The target was an HTH arsR-type domain-containing protein from Paenibacillaceae.

Target sequence: MKVLYHPERDDIQLSSVLYALSDPIRLSVVAEMRRSGERPCNYFEVPIAKSTLSHHIRTLREAGVITTRIQGTQRFISVREEDLEARFPGLLNSILEAYEKTQSQEQCAESE

Starting minibinder sequence: SKKKKSFEDFLKELAKNPEFNKDIDKEVQKFFAKIIVAYVSGNKKEAKEYVEELAKNPKAKKFSKEIEGMKEALS

The two are predicted to dock like this:
Amino acid sequence: MKVLYHPERDDIQLSSVLYALSDPIRLSVVAEMRRSGERPCNYFEVPIAKSTLSHHIRTLREAGVITTRIQGTQRFISVREEDLEARFPGLLNSILEAYEKTQSQEQCAESE
Amino acid sequence: SKKKKSFEDFLKELAKNPEFNKDIDKEVQKFFAKIIVAYVSGNKKEAKEYVEELAKNPKAKKFSKEIEGMKEALS
């Protein structure tokens, strides 16, 4: 029987959470799940290979940012909001609010 | 020349500091939120400025070695 690793609430490490969210793909996936709720892994249409997306999902899961529910052949993922809020009050909200603000302001951004 | 560690490598090094993985001050957490978002957005200058400001915060003094490494990686 295959069991996916998820850290217990009290074992979630801040450094692991920050590492997991320090990537544009991973941060965008988390932001979308916050908006839409639990989704199957194939919901996310990112321009990357399936094996690369699977690695990103594993990174998020093992850091404690998301949880995976296996149902048949499908994997459903969602943000561990209650656990993250209990361990790091306000952290995820601060990151996602800043992220969304940066994304909405890019249309008026200076040239690079 | 020597290859420097990435910003992500220094985030992994924070896992080895027991003071960082305890209950951490909310002000320090907010700095890391800003640092991560600036970094992910490709704004290394802004990320470095937040890291430098965090380095001056007395609540982050226990992590000074790791913070200096992140600052160098963002240069």

All structures and changes in binding described here were predicted by computation, not measured.

## Ser41Gly

Ser41Gly left predicted binding essentially unchanged. Ser41, in the binder's third helix, had only grazed target Thr102, and glycine made no lasting contact. The small hydroxyl side chain apparently contributed little here, and the starting design remained the incumbent.

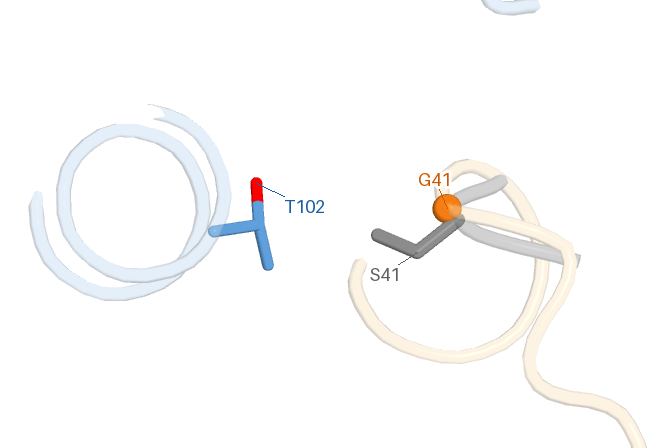
Ser41Gly near target Thr102, with the old side chain in gray, the new one in orange and target residues in blue. Dashes in these pictures mark polar contacts in a single prediction; the text follows the consensus of the predictions, so the two can differ.

## Ala33Gly

The Ala33Gly variant ranked level with the incumbent and was not kept. Alanine, also in helix 3, had rested against target Ser94 and Ile95, whereas glycine just brushed Leu18, Leu91 and Ile95. Although it lay in the interface, this methyl group seemed dispensable.

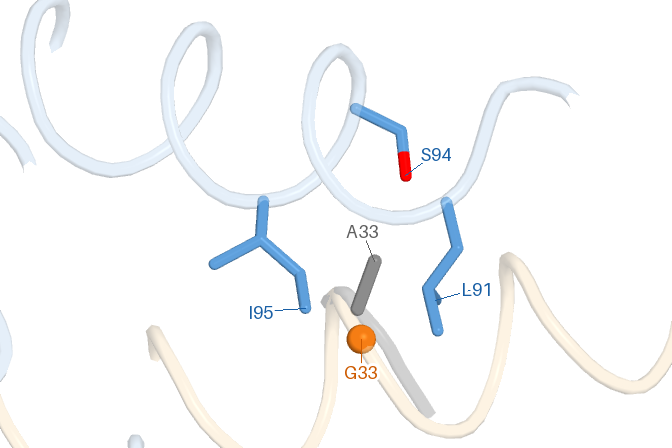
Ala33Gly with target Leu91, Ser94 and Ile95.

## Lys12Phe and Ile36Tyr

Together, Lys12Phe and Ile36Tyr were predicted to diminish binding sharply. Lys12 in helix 1 had made no regular target contact, while Ile36 in helix 3 had sat against target Leu18 and Ser22. The variant could not be placed reliably on the target. Tyrosine may have been too bulky for isoleucine's site, but neither mutation was tested alone, and both were dropped.

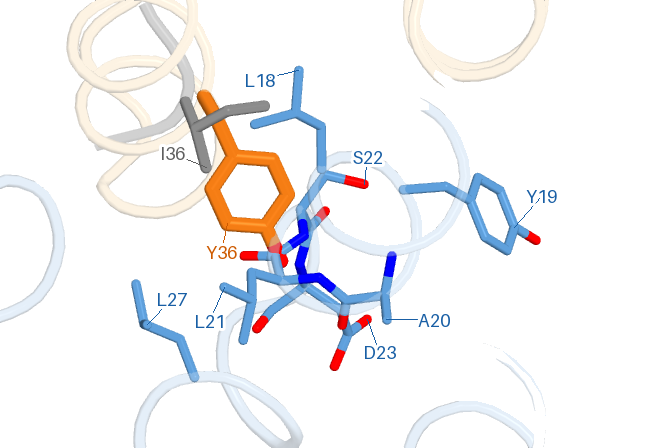
Ile36Tyr overlaid on the earlier design's pose, with target Leu18 through Asp23 and Leu27.

## Phe20Lys

Computed binding went down with Phe20Lys. The phenylalanine in binder helix 2 had covered target Leu14 and Leu18, and lysine held on to neither. A flexible, charged side chain was probably a poor substitute for a nonpolar ring against two leucines, so Phe20 stayed.

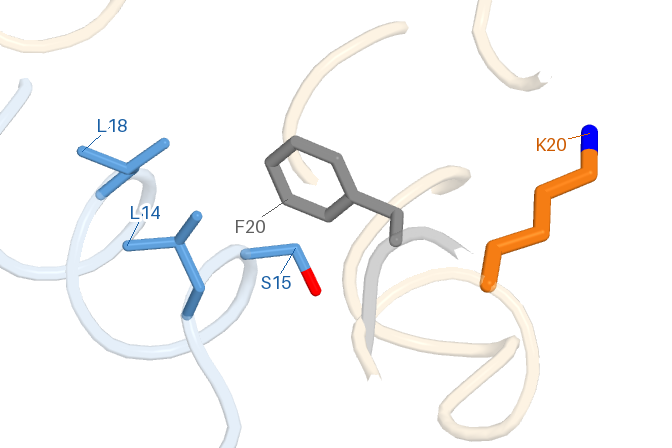
Phe20Lys beside target Leu14, Ser15 and Leu18.

## Phe20Leu and Val40Ile

Combining Phe20Leu with Val40Ile gave a variant that ranked far lower and was discarded. Besides replacing the ring on target Leu14 and Leu18, it enlarged a helix 3 residue that had nestled against target Ser22, Asp23, Pro24 and Leu27. No trustworthy bound arrangement emerged. Both mutations preserved hydrophobicity, suggesting a problem of shape, though this pair could not show where.

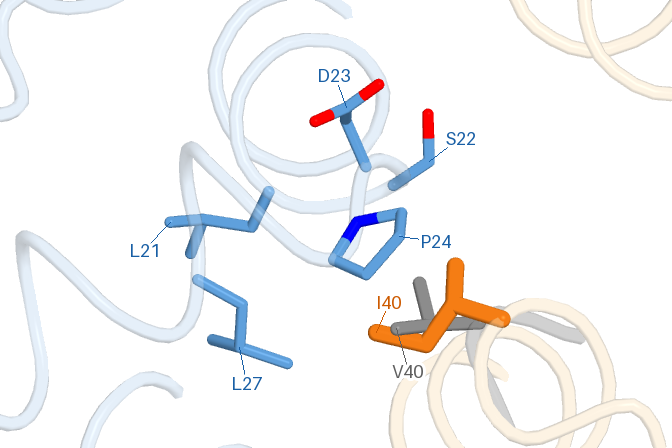
Val40Ile among target Leu21, Ser22, Asp23, Pro24 and Leu27.

## Gln29Met

Gln29Met made no appreciable difference to computed binding. In helix 3, glutamine had leaned on target Leu91, and methionine reached Phe88 instead. Trading one hydrophobic neighbor for another was plausibly an even exchange, and the incumbent stood.

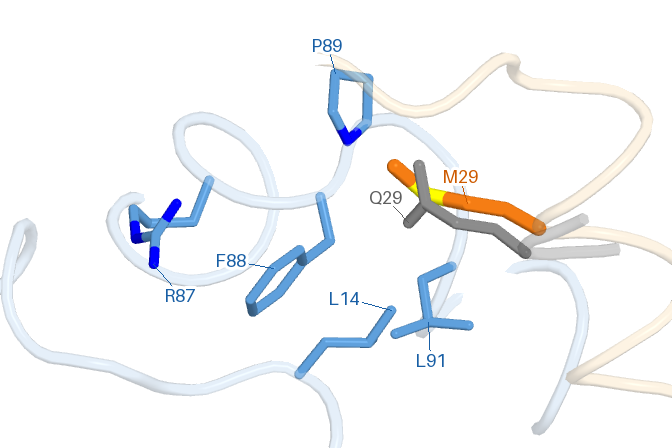
Gln29Met with target Leu14, Arg87, Phe88, Pro89 and Leu91.

## Asp23Tyr

With Asp23Tyr, the ranking hardly moved. This position lay in the binder loop after helix 2, and neither side chain engaged the target consistently. The added ring apparently had nothing to lie against, and it was not retained.

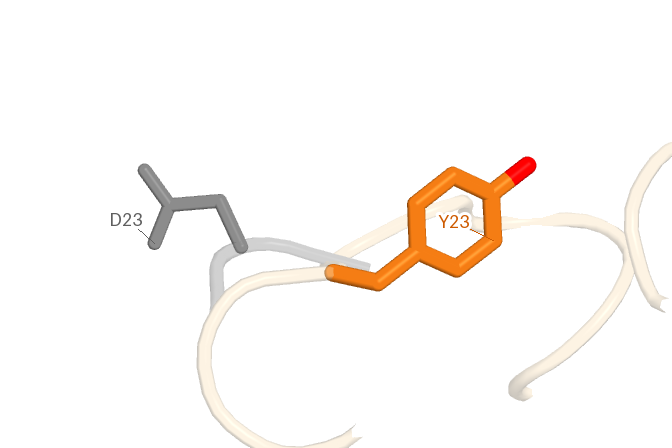
Asp23Tyr, with the old binder overlaid on the new pose and no target residue near enough to draw.

## Ala38Tyr

Ala38Tyr was predicted to boost binding and became the incumbent. Alanine in helix 3 had made no sustained contact, but tyrosine reached target Ala98 and Thr102. The larger side chain likely helped by covering more of that target helix.

Other contacts shifted too. Binder Asn21 gained a hydrogen bond to the backbone of target Ser15, Gln29 met target Leu14, and Lys30 replaced Ala33 against target Ser94. Binder Val40 lost touch with target Asp23.

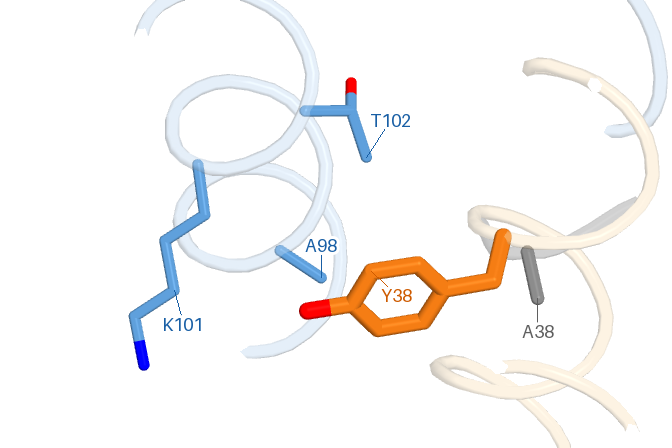
Ala38Tyr alongside target Ala98, Lys101 and Thr102.

## Glu46Asp

The Glu46Asp variant ranked lower than the new incumbent and was set aside. Glutamate in binder helix 4 had skimmed target Gln105, a contact the shorter aspartate did not maintain. Binder Lys30 also left target Ser94, while Val40 picked up target Asp23 and Pro24. These small shifts did not clearly explain the decline, though aspartate's weaker preference for helices may have mattered.

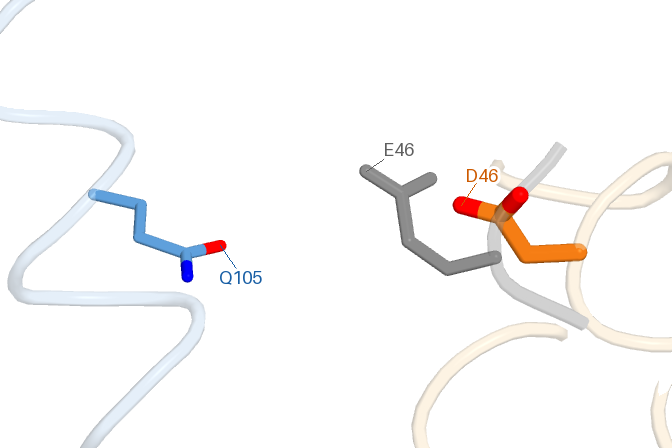
Glu46Asp near target Gln105.

## Lys22Phe and Val40Ala

Computed binding went up when Lys22Phe and Val40Ala were made together, and both were carried forward. Lys22 in helix 2 had had no stable partner, whereas phenylalanine lay against target Gln13 and Arg87. At position 40, alanine kept valine's contact with target Ser22 and added Asp23. The backbone of binder Asn21 also formed a hydrogen bond to target Arg87, while Lys30 lost target Ser94.

The ring may have supplied useful surface, and the smaller alanine may have eased a tight fit. Their contributions could not be separated.

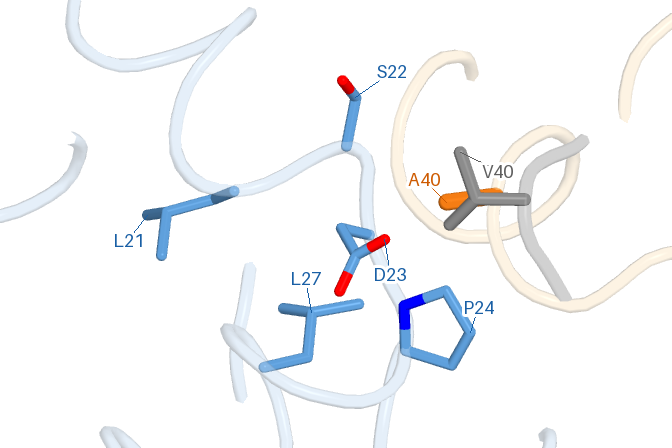
Val40Ala facing target Leu21 through Pro24 and Leu27.

## Ala40Thr

Ala40Thr was predicted to diminish binding, so alanine stayed. Threonine retained target Ser22 and Asp23 and added Pro24, and binder Lys30 met target Gly90. However, the hydrogen bond from binder Asn21's backbone to target Arg87 disappeared. A branched side chain at position 40 may have nudged the binder into a less favorable fit, despite touching more of the target.

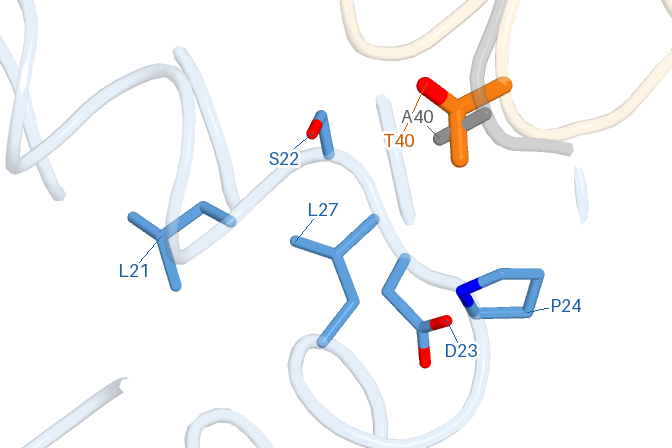
Ala40Thr against target Leu21 through Pro24 and Leu27.

## Phe20Tyr

Phe20Tyr sent computed binding steeply down and was rejected. Phenylalanine had been seated on target Leu14, Ser15 and Leu18, but tyrosine found no steady hold. Neighboring binder Asn21 lost its contact with target Gln13 and its hydrogen bonds to the Leu14 and Ser15 backbone. The site probably could not accommodate the extra polar hydroxyl, and the disturbance seemed to spread along helix 2.

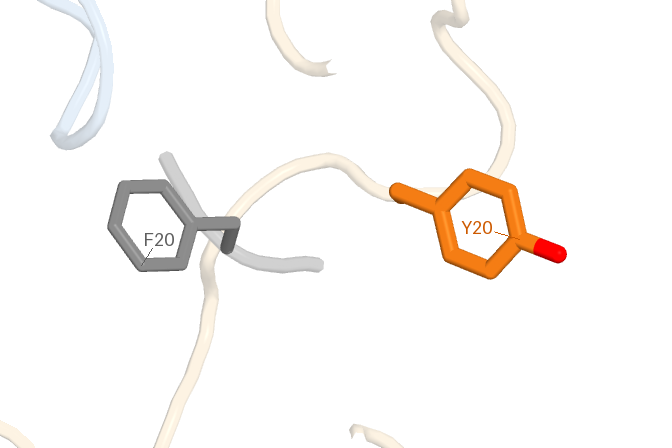
Phe20Tyr, with the old binder overlaid on the new pose and no target residue within drawing distance.

## Gln29Met on a later background

Made on the updated incumbent, Gln29Met again ranked about the same. Glutamine now touched target Leu14 and Leu91, and methionine kept both while adding Phe88. The extra hydrophobic contact brought no evident benefit, so glutamine remained.

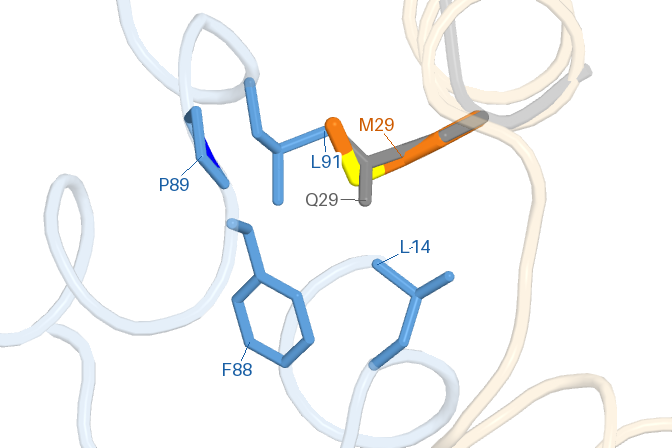
Gln29Met among target Leu14, Phe88, Pro89 and Leu91.

## Phe20Leu

On its own, Phe20Leu ranked lower and was not adopted. Leucine only grazed target Leu14 and Ser15 and no longer reached Leu18. Binder Asn21 lost its hydrogen bonds to target Ser15, and Phe22 left target Gln13, although Gln29 gained a hydrogen bond to the backbone of target Pro89.

Together with the lysine and tyrosine results, this suggested that the site needed both the size and the nonpolar character of phenylalanine. The milder decline also hinted that Val40Ile had contributed to the earlier pair's steep fall, but the backgrounds differed.

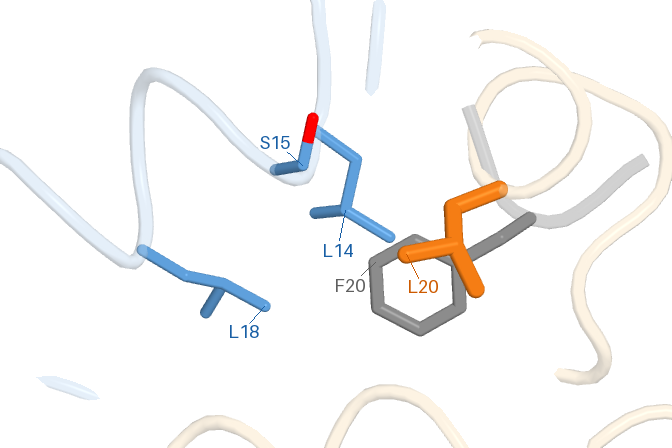
Phe20Leu over target Leu14, Ser15 and Leu18.

## Val37Gly

Val37Gly was predicted to boost binding, making this variant the incumbent. Valine in helix 3 had pressed against target Leu27, Ile95, Ala98 and Tyr99, which glycine touched only lightly. Around it, binder Lys34 formed a salt bridge with target Glu97, Tyr38 settled onto target Ala98, and Ala40 reached target Leu27. Farther away, binder Phe22 lost target Gln13 and Arg87, and Asn21 lost its backbone hydrogen bond to Arg87.

Glycine usually destabilizes a helix, but it also lets helices approach closely. Removing valine may have allowed the surrounding residues to seat better, outweighing the losses at helix 2.

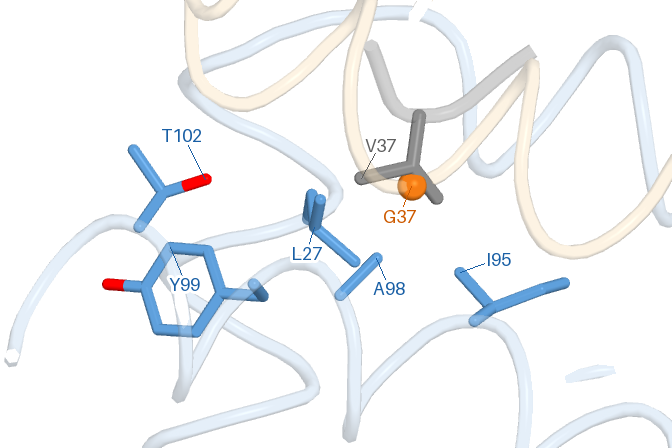
Val37Gly facing target Leu27, Ile95, Ala98, Tyr99 and Thr102.

## Ala15Gly

Predicted binding held steady with Ala15Gly, and the incumbent was kept. In binder helix 1, both alanine and glycine only brushed target Ser15. Binder Asn21 and Phe22 regained their interactions with target Arg87, and Phe32 contacted target Leu18. That these additions left the ranking unchanged suggested the Arg87 contacts were not decisive on this background.

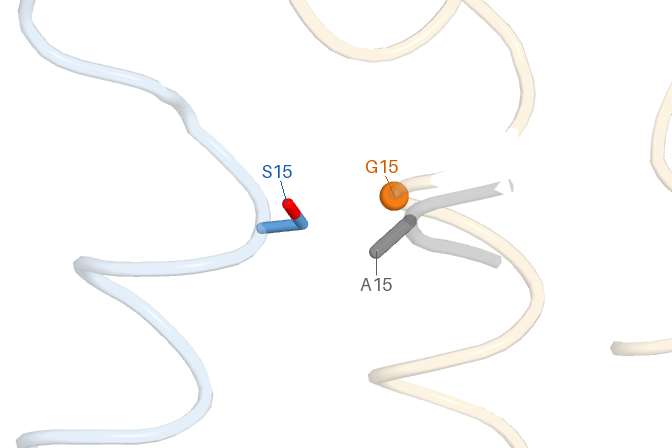
Ala15Gly next to target Ser15.

## What the predictions favored

The best design carried Lys22Phe, Val37Gly, Ala38Tyr and Val40Ala. It ranked far higher than the starting design, and its interface was modelled with confidence.

Final sequence: SKKKKSFEDFLKELAKNPEFNFDIDKEVQKFFAKIIGYYASGNKKEAKEYVEELAKNPKAKKFSKEIEGMKEALS

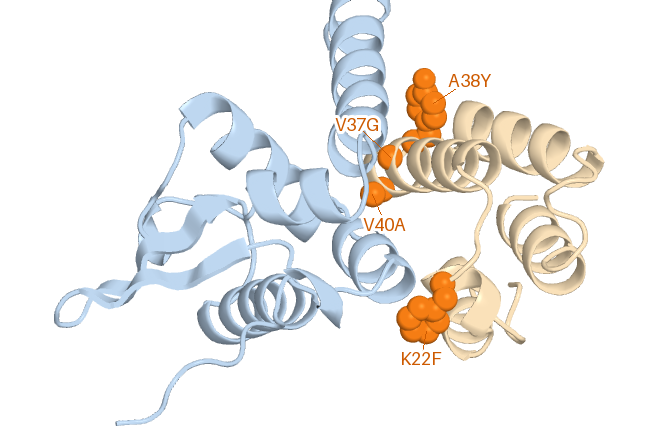
The whole final complex, with the target in pale blue, the binder in pale orange and side chains that differ from the start as orange spheres.

Against target Leu14, Ser15 and Leu18, the predictions favored phenylalanine at binder position 20 over lysine, leucine or tyrosine. Beside it, Asn21 supplied hydrogen bonds to target Leu14 and Ser15. Binder Ile24 and Gln29 also covered target Leu14, Ile36 lay on target Leu18, Leu21 and Ser22, and Glu8, Leu11 and Lys12 met target Tyr19.

Along helix 3, the predictions favored small residues where the fit appeared tight: glycine at 37, opposite target Ile95 and Tyr99, and alanine at 40, against target Ser22, Asp23 and Leu27. Bulk was favored at 38, where tyrosine lay on target Ala98 and Lys101. Binder Lys34 paired with target Glu97, Ser41 rested on target Tyr99 and Thr102, and Asn43 hydrogen-bonded to target Thr102 and Gln105. Phe22 was kept, but its own value was never isolated.

The predictions argued against replacing Phe20, putting threonine at 40 or shortening Glu46, and less certainly against enlarging Ile36. Added hydrophobic surface at binder positions 23 and 29 brought no predicted gain, so a good fit seemed to matter more than simply touching more of this target.